Target, the bacterial Clp protease adapter ClpS: MAKEQSATKERQHTNLREPRRYKVTIYNDDFTTMEFVVKILTQVFFKSETEAEALMLQVHHSDKAVVGIYSYDVATSKVRKATNMAREEGFPLRLTVEPEE

Starting antibody Fv: VH: DVQLQESGPSLVKPSQTLSLTCSVTGDSISGGYWSWIRKFPGNRLEYMGYVYDPDDIYYNPSLKSRISITRDTSKNQYYLDLNSVTTEDTATYYCANRNRPYWGQGTLVTVSA VL: DIVLTQSPATLSVTPGNSVSLSCRASQSVSASLHWYQQKSHESPRLLIKAISERMSGIPSRFSGSGSGTDFTLSINSVETEDFGMYFCQQGKGGPMTFGGGTKLEIK

Predicted complex (target, then binder):
Amino acid sequence: MAKEQSATKERQHTNLREPRRYKVTIYNDDFTTMEFVVKILTQVFFKSETEAEALMLQVHHSDKAVVGIYSYDVATSKVRKATNMAREEGFPLRLTVEPEE
Amino acid sequence: DVQLQESGPSLVKPSQTLSLTCSVTGDSISGGYWSWIRKFPGNRLEYMGYVYDPDDIYYNPSLKSRISITRDTSKNQYYLDLNSVTTEDTATYYCANRNRPYWGQGTLVTVSA
Amino acid sequence: DIVLTQSPATLSVTPGNSVSLSCRASQSVSASLHWYQQKSHESPRLLIKAISERMSGIPSRFSGSGSGTDFTLSINSVETEDFGMYFCQQGKGGPMTFGGGTKLEIK
């Protein structure tokens, strides 16, 4: 599915064959440690340590960062896993799944 | 400048449902984790639970059969319902945010016949 | 539930002196141990998160330390504005739980 600045006619054809893409966003908070955010980014989202640190700093400075774009099932599965890991450590880390636009 | 304000009855009879409202100003409740915490006589604090959305709600297991936490994003409010109260539920009730250190001023609810 | 035991229950101190408040957990809480202050007729205020990370605006005379199950809040040169209740809180396991509190009062 083209994401769809092109003419309306392309919407009619692309949605039947390609999975809709979803962005996963991670948000800053006042309780989750920076070290834990890096752990999530490396272990759940498979970022390199360098990428994870850059994204963590972006979250700290810009209050949020997009960490990946996936199909709905993959995005929700990764968010559920990350959220469960955070709650096990007592962190209120927030992640969202929203359509790519 | 986020503010949380509890409201509701200050006196509830045993066996009734305690119902409280938290009104939030200065931020939308849509993206936050919103909690209820209570402080008993003698300064013991108990975390009661939170709501984020219908699929992300937590209740303290000690309260799970009696507690409901819900929200109304159009009013920017969230709610506590605690069923079948006893005098042991007398406490100061606070609304609070789980992600940021925001607390309401607290409201004393006395459960008495 | 993870039990947090705070000691002493009451601590009397002359302003200018230093104190330490203890919090012990019934099992490890990792880094998820936080300190709150509550003054009379006020809501709790977060002082220190994650054992030792002081919140913005909290004076440097407050510090936290510890690991595993044993944690300490230290206040160097107590000021009159510091009197009140202090609670530790863990967020790691089961329901979040709070310690029973330490009342810091003027000697």
């Amino acid at each position: 599915m083209a994401k769809e600045q092109s003419a309306t006619k392309e919407r009619q054809h692309t949605n039947l064959r390609e999975p809709r893409r979803y962005k996963v966003t991670i948000y800053n908070d006042d309780f989750t440690t920076m070290e834990f955010v890096v752990k999530i980014l490396t272990q759940v989202f498979f970022k390199s340590e360098t990428e994870a640190e850059a994204l963590m700093l972006q979250v700290h400075h810009s209050d949020k960062a997009v960490v990946g774009i996936y199909s709905y099932d993959v995005a929700t599965s990764k968010v559920r896993k990350a959220t469960n890991m955070a709650r096990e450590e007592g962190f209120p880390l927030r992640l969202t799944v929203e359509p790519e636009e | 400048d986020v503010q949380l304000q509890e409201s509701g009855p200050s006196l509830v009879k045993p066996s009734q449902t305690l119902s409280l409202t938290c009104s939030v100003t200065g931020d939308s409740i849509s993206g936050g984790y919103w909690s209820w915490i209570r402080k008993f006589p003698g300064n013991r604090l108990e975390y009661m639970g939170y709501v984020y959305d219908p699929d992300d709600i937590y209740y303290n297991p000690s309260l799970k059969s009696r507690i409901s936490i819900t929200r109304d994003t159009s009013k920017n409010q969230y709610y506590l319902d605690l069923n079948s109260v006893t005098t042991e539920d007398t406490a100061t009730y606070y609304c609070a945010n789980r992600n940021r250190p925001y607390w309401g001023q607290g409201t004393l609810v006395t459960v008495s016949a | 539930d993870i039990v947090l035991t705070q000691s002493p229950a009451t601590l009397s101190v002359t302003p200018g002196n230093s104190v330490s408040l203890s919090c012990r957990a019934s099992q490890s809480v990792s880094a998820s141990l936080h300190w709150y202050q509550q003054k009379s007729h006020e809501s709790p205020r977060l002082l220190i998160k994650a054992i030792s990370e002081r919140m913005s605006g909290i004076p440097s005379r407050f510090s936290g330390s510890g690991s595993g199950t044993d944690f300490t809040l230290s206040i160097n040169s107590v000021e009159t504005e510091d009197f009140g209740m202090y609670f530790c809180q863990q967020g790691k396991g089961g329901p979040m739980t709070f310690g029973g509190g330490t009342k810091l009062e003027i000697k």

The site spans helical residues V79, R80, T83 and R87–E89, strand residues Y27 and R94–T96, and loop residues N28–F31, D63 and G90–L93. Target residues have no prefix; H: and L: mark the antibody's heavy and light chains, each numbered sequentially.

All structures and outcomes here are computed, so prediction, not experiment, decides each verdict. Each mutant is built from and compared with the reference, the best design so far.

## Mutant 1

In the model, does H:N99→Q tighten or loosen the complex?

Prediction: It tightens it. The starting antibody has no reliable placement, whereas H:Q99 in CDR-H3 rests against D29 and P92 and forms a backbone hydrogen bond with D30. The longer side chain may help it reach these loops. This becomes the reference.

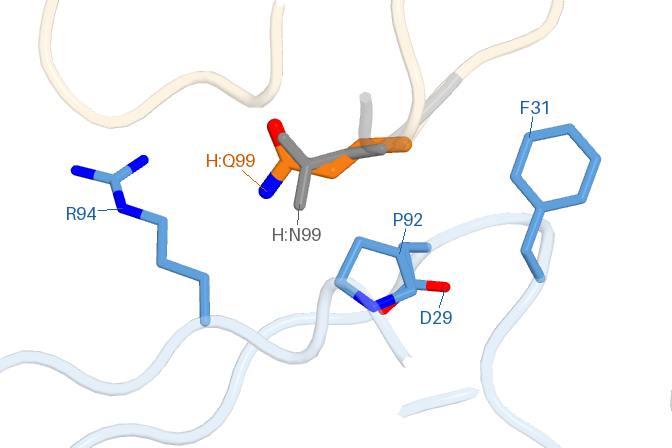
H:N99→Q near D29, F31, P92 and R94, with the old side chain gray, the new one orange and target residues blue. Throughout, dashed lines are the polar contacts of just the one model drawn; some don't hold up in repeat predictions, and the text doesn't count them.

## Mutant 2

Up, down or flat: how does L:M55→L affect predicted binding?

Prediction: Down. The CDR-L2 methionine grazes D30, while leucine makes no lasting contact, perhaps because it is shorter and branched. Methionine stays.

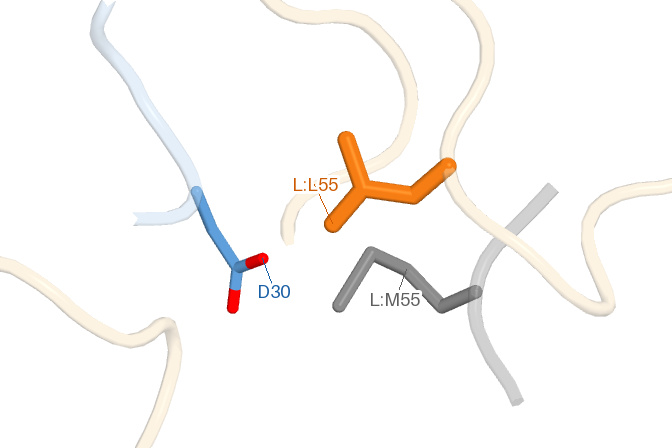
L:M55→L beside D30.

## Mutant 3

What outcome is expected for H:Y58→N/H:R98→E/L:G93→N?

Prediction: Likely much improved. H:R98 hydrogen-bonds to the G90 backbone and touches P92; glutamate instead forms a salt bridge with R87. Neither H:58 (CDR-H2) nor L:93 (CDR-L3) holds a contact before or after.

The antibody shifts, giving up the H:D56–R87 salt bridge while H:D27, H:S28 and H:S30 engage R94. Charge matching is a plausible cause, though no substitution is tested alone. All three carry forward.

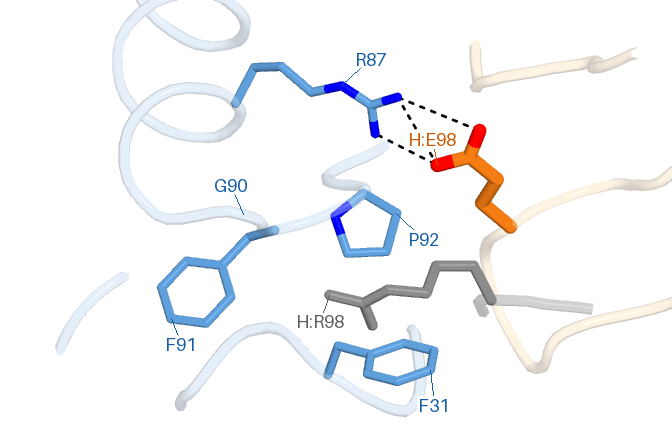
H:R98→E among F31, R87, G90, F91 and P92.

## Mutant 4

Does H:D53→S/H:E98→L/H:Q99→N tighten or loosen the modelled complex?

Prediction: It loosens it greatly, leaving no reliable placement. In the reference, H:D53 in CDR-H2 has no stable contact, H:E98 pairs with R87, and H:Q99 engages N28–D30 and R94. Removing the charge and shortening the amide could both contribute. The reference stands.

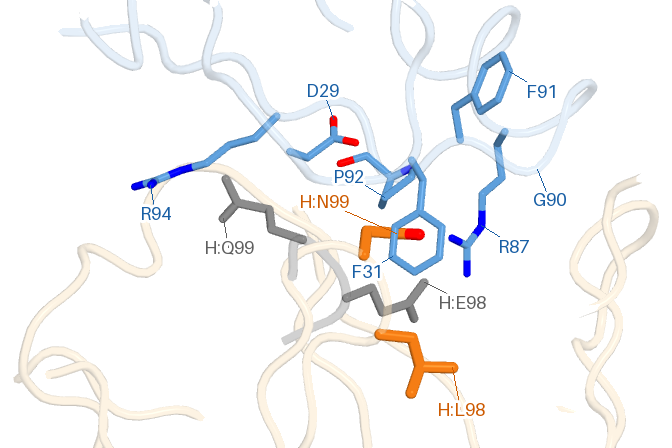
H:Q99→N/H:E98→L laid onto the reference pose, near D29, R87, P92 and R94.

## Mutant 5

Is predicted binding up, down or flat with H:Y50→W/H:E98→Y?

Prediction: Sharply down, with no dependable pose. Both original residues meet R87, H:Y50 by packing from CDR-H2 and H:E98 by charge. Larger, neutral rings may crowd that arginine while leaving it unpaired. Neither is kept.

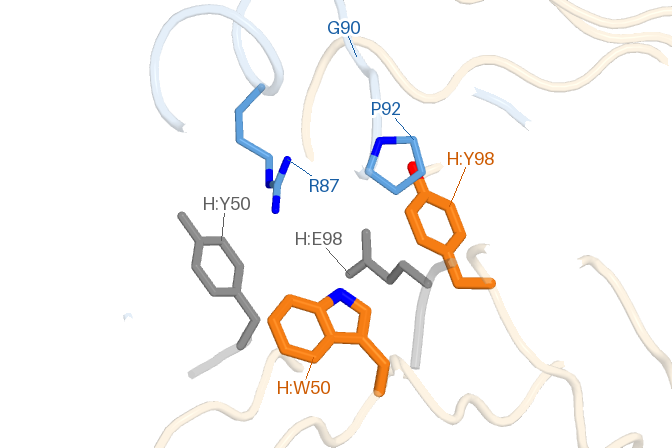
H:E98→Y/H:Y50→W near R87, G90 and P92.

## Mutant 6

How is H:E98→R/H:Q99→N expected to compare with the reference?

Prediction: Likely severely impaired. Both positions revert to their starting residues. H:R98 regains G90 and P92 but puts a positive charge beside R87, suggesting repulsion in place of a salt bridge. H:N99 keeps the D30 backbone bond and adds one to P92, but leaves N28, D29 and R94. H:D27 and H:S28 also release R94. The reference holds.

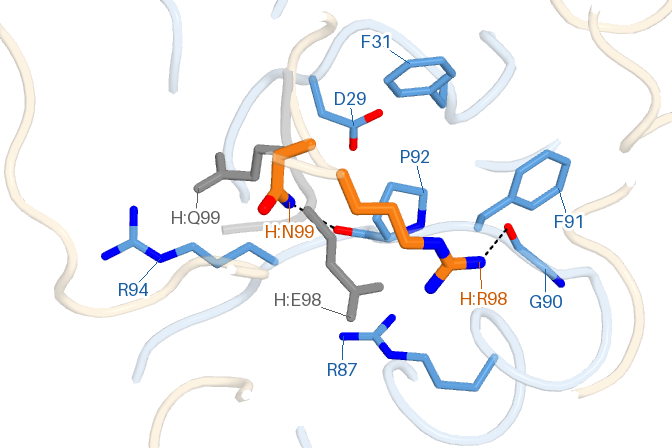
H:Q99→N/H:E98→R near D29, R87, G90, P92 and R94.

## Mutant 7

In the model, does H:G32→P tighten or loosen the complex?

Prediction: It loosens it drastically, and the antibody cannot be placed with confidence. This CDR-H1 glycine only brushes R94 and L95. Proline's ring may crowd the site or distort the loop that holds R94. Glycine remains.

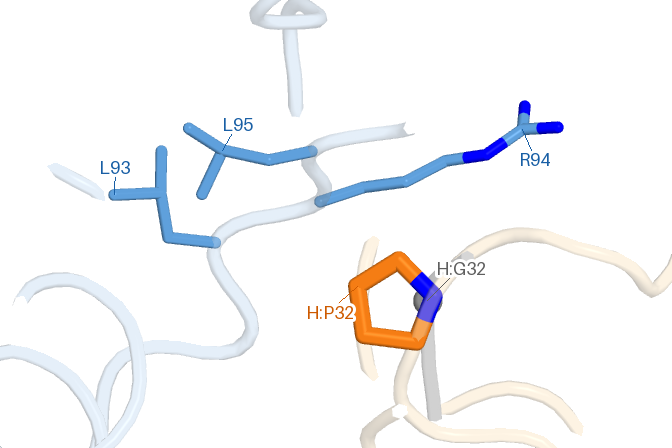
H:G32→P laid onto the reference pose, beside L93, R94 and L95.

## Mutant 8

Up, down or flat: what does H:S30→T/L:P95→R do to predicted binding?

Prediction: Up. Threonine preserves serine's backbone hydrogen bond to R94, and L:95 in CDR-L3 has no persistent contact as either residue. Nearby, H:G31 gains a bond to R94, while L:N93 and L:G94 pair backbone to backbone with E88 and R87. H:Y52 loses a bond to L93, and H:Q99 leaves R94.

Removing proline may let CDR-L3 settle against the helix, but the two effects cannot be separated. This is the new reference.

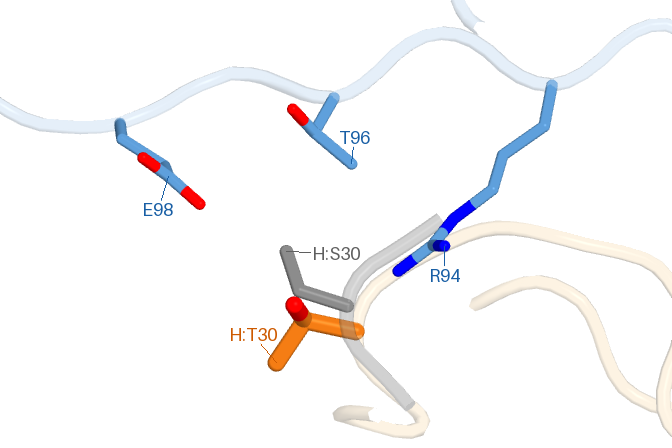
H:S30→T near the target's R94, T96 and E98.

## Mutant 9

What is the expected outcome of L:K49→L?

Prediction: Likely much weaker than the reference. This framework lysine lies against D30 and F31 and hydrogen-bonds to the D30 backbone. Leucine keeps the packing but cannot donate that bond, and its lack of charge probably suits the acidic loop less well. Lysine is retained.

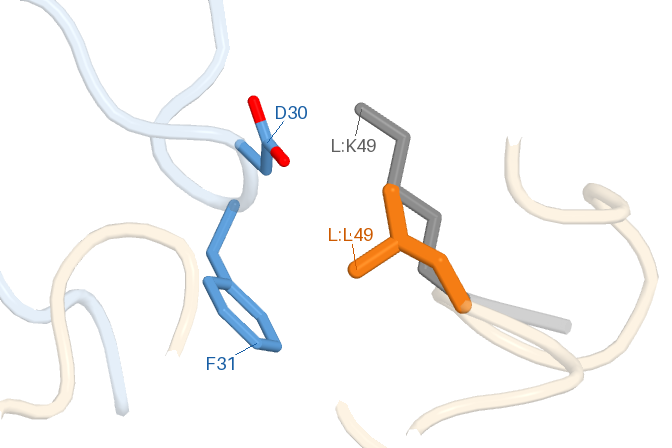
L:K49→L beside D30 and F31.

## Mutant 10

Does H:Y50→R/L:G91→K tighten or loosen the predicted complex?

Prediction: It loosens it. H:R50 replaces packing on R87 with a nearby like charge. R87 loses H:E98 and H:Y47, pairing with H:D56 instead. In CDR-L3, light contact with R87–G90 gives way to lysine pressed against G90. Repulsion and crowding are both plausible, and neither substitution is kept.

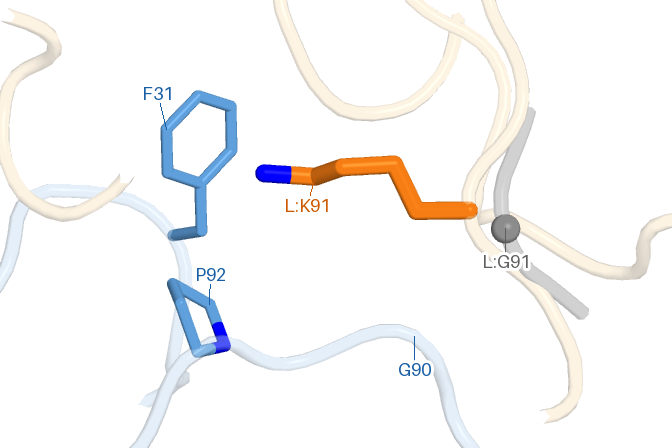
L:G91→K near F31, G90 and P92.

## Mutant 11

Is predicted binding up, down or flat for L:G91→Y?

Prediction: Down. Tyrosine packs against R87 and G90, which glycine only skims, but the backbone bonds from L:N93 and L:G94 disappear. The ring may wedge CDR-L3 away from the helix. The reference is unchanged.

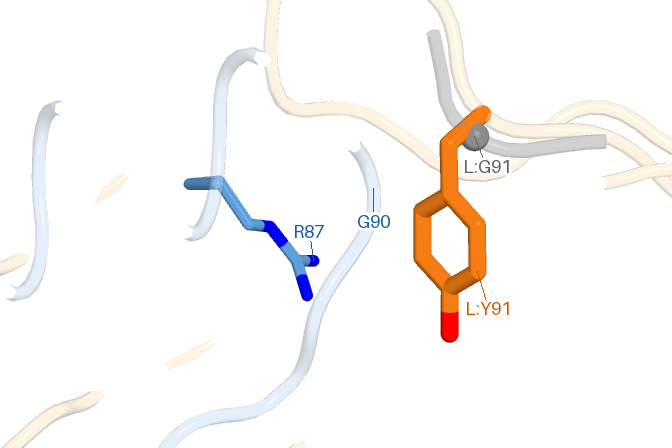
L:G91→Y beside R87 and G90.

## Mutant 12

How is H:S28→Y/H:G32→I/H:Y33→F expected to fare?

Prediction: Likely far below the reference. H:Y28 loses serine's backbone bond to R94, H:I32 loses glycine's faint touch there, and the H:D27 salt bridge breaks. H:F33 still packs on R87 and P92, as tyrosine does. Added bulk may displace CDR-H1, though the blame cannot be divided. All three are dropped.

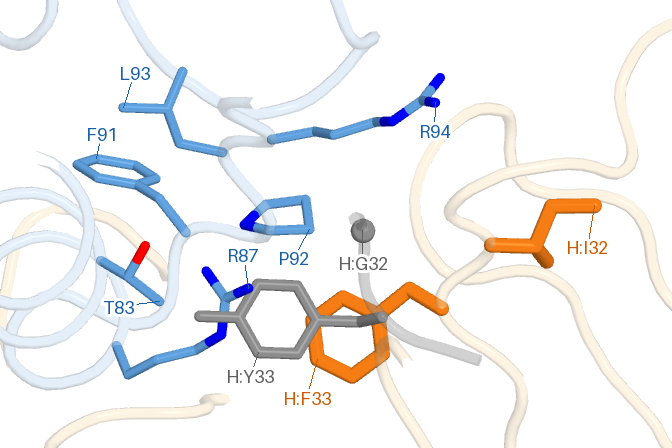
H:Y33→F/H:G32→I near T83, R87, P92 and R94.

## Mutant 13

In the model, does L:G91→D tighten or loosen the complex?

Prediction: It loosens it. Aspartate sits against G90 instead of skimming R87–G90, and L:K49 stops packing on D30. Basic, aromatic and acidic replacements all fare worse here (lysine with a second substitution), suggesting limited room. Glycine stays.

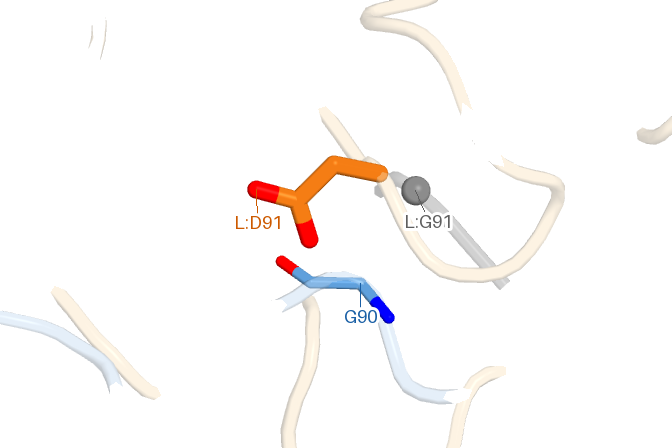
L:G91→D beside G90.

## Mutant 14

Up, down or flat: where does H:R100→P/L:S32→A take predicted binding?

Prediction: Far down. H:R100 in CDR-H3 forms salt bridges with D30 and D63; proline holds no contact, and neighbouring H:Q99 loses its bonds to N28 and D30. In CDR-L1, alanine trades serine's hydrogen bond to the E89 backbone for packing on G90. Either polar loss could matter. The reference stands.

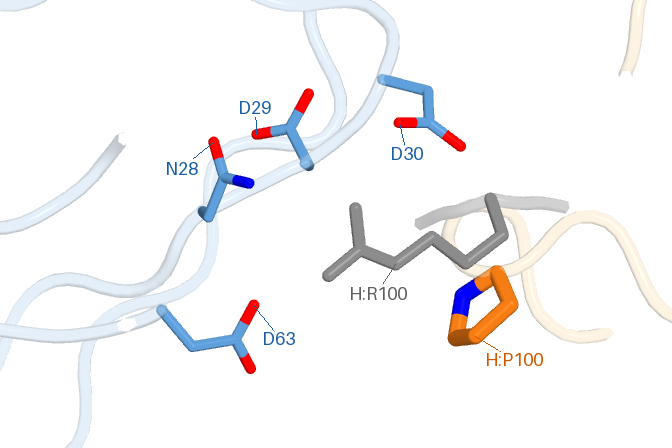
H:R100→P near N28, D29, D30 and D63.

## Mutant 15

What outcome is expected for L:G94→R?

Prediction: Likely impaired. This CDR-L3 arginine keeps glycine's backbone bond with R87, packs against that residue and hydrogen-bonds to N84, while H:D56 leaves R80. These mostly added contacts do not explain the decline. Glycine is kept.

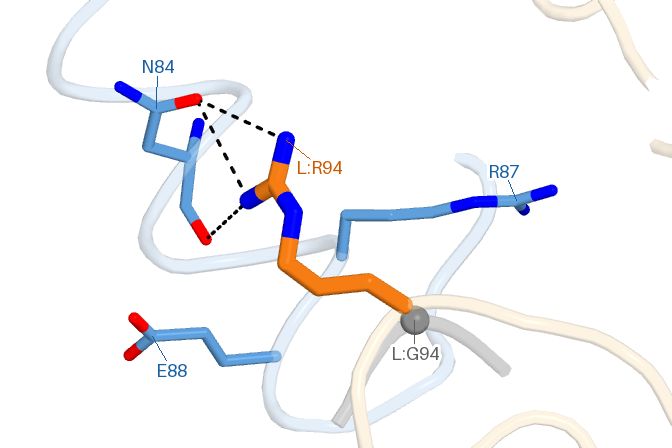
L:G94→R near N84, R87 and E88.

## The best design

Mutant 8 is best overall, with a confidently modelled interface and predicted binding far better than at the start. It carries H:S30→T/H:Y58→N/H:R98→E/H:N99→Q/L:G93→N/L:P95→R.

Final sequence: VH: DVQLQESGPSLVKPSQTLSLTCSVTGDSITGGYWSWIRKFPGNRLEYMGYVYDPDDINYNPSLKSRISITRDTSKNQYYLDLNSVTTEDTATYYCANEQRPYWGQGTLVTVSA VL: DIVLTQSPATLSVTPGNSVSLSCRASQSVSASLHWYQQKSHESPRLLIKAISERMSGIPSRFSGSGSGTDFTLSINSVETEDFGMYFCQQGKNGRMTFGGGTKLEIK

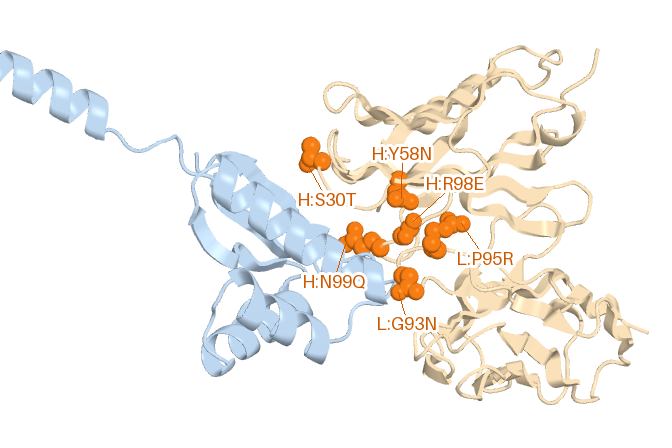
The final complex, with ClpS pale blue, the antibody pale orange and side chains that differ from the start as orange spheres.

## What ClpS wants from a binder

The predictions favor matching charge in three places. R87 takes an acid at H:98, surrounded by tyrosines H:Y33, H:Y47 and H:Y50. R94 takes H:D27 and backbone bonds from the small CDR-H1 residues that follow. The acidic patch takes H:R100, bridging D30 and D63, with L:K49 bonding to the D30 backbone.

They also favor glutamine at H:99 along N28–D30, methionine at L:55 against D30, and a CDR-L3 close enough to bond with the R87–E88 backbone.

Modelled binding suffers in designs that put arginine beside R87, strip polar partners from D30, or replace the glycines at H:32, L:91 or L:94, even when the new side chain adds contact.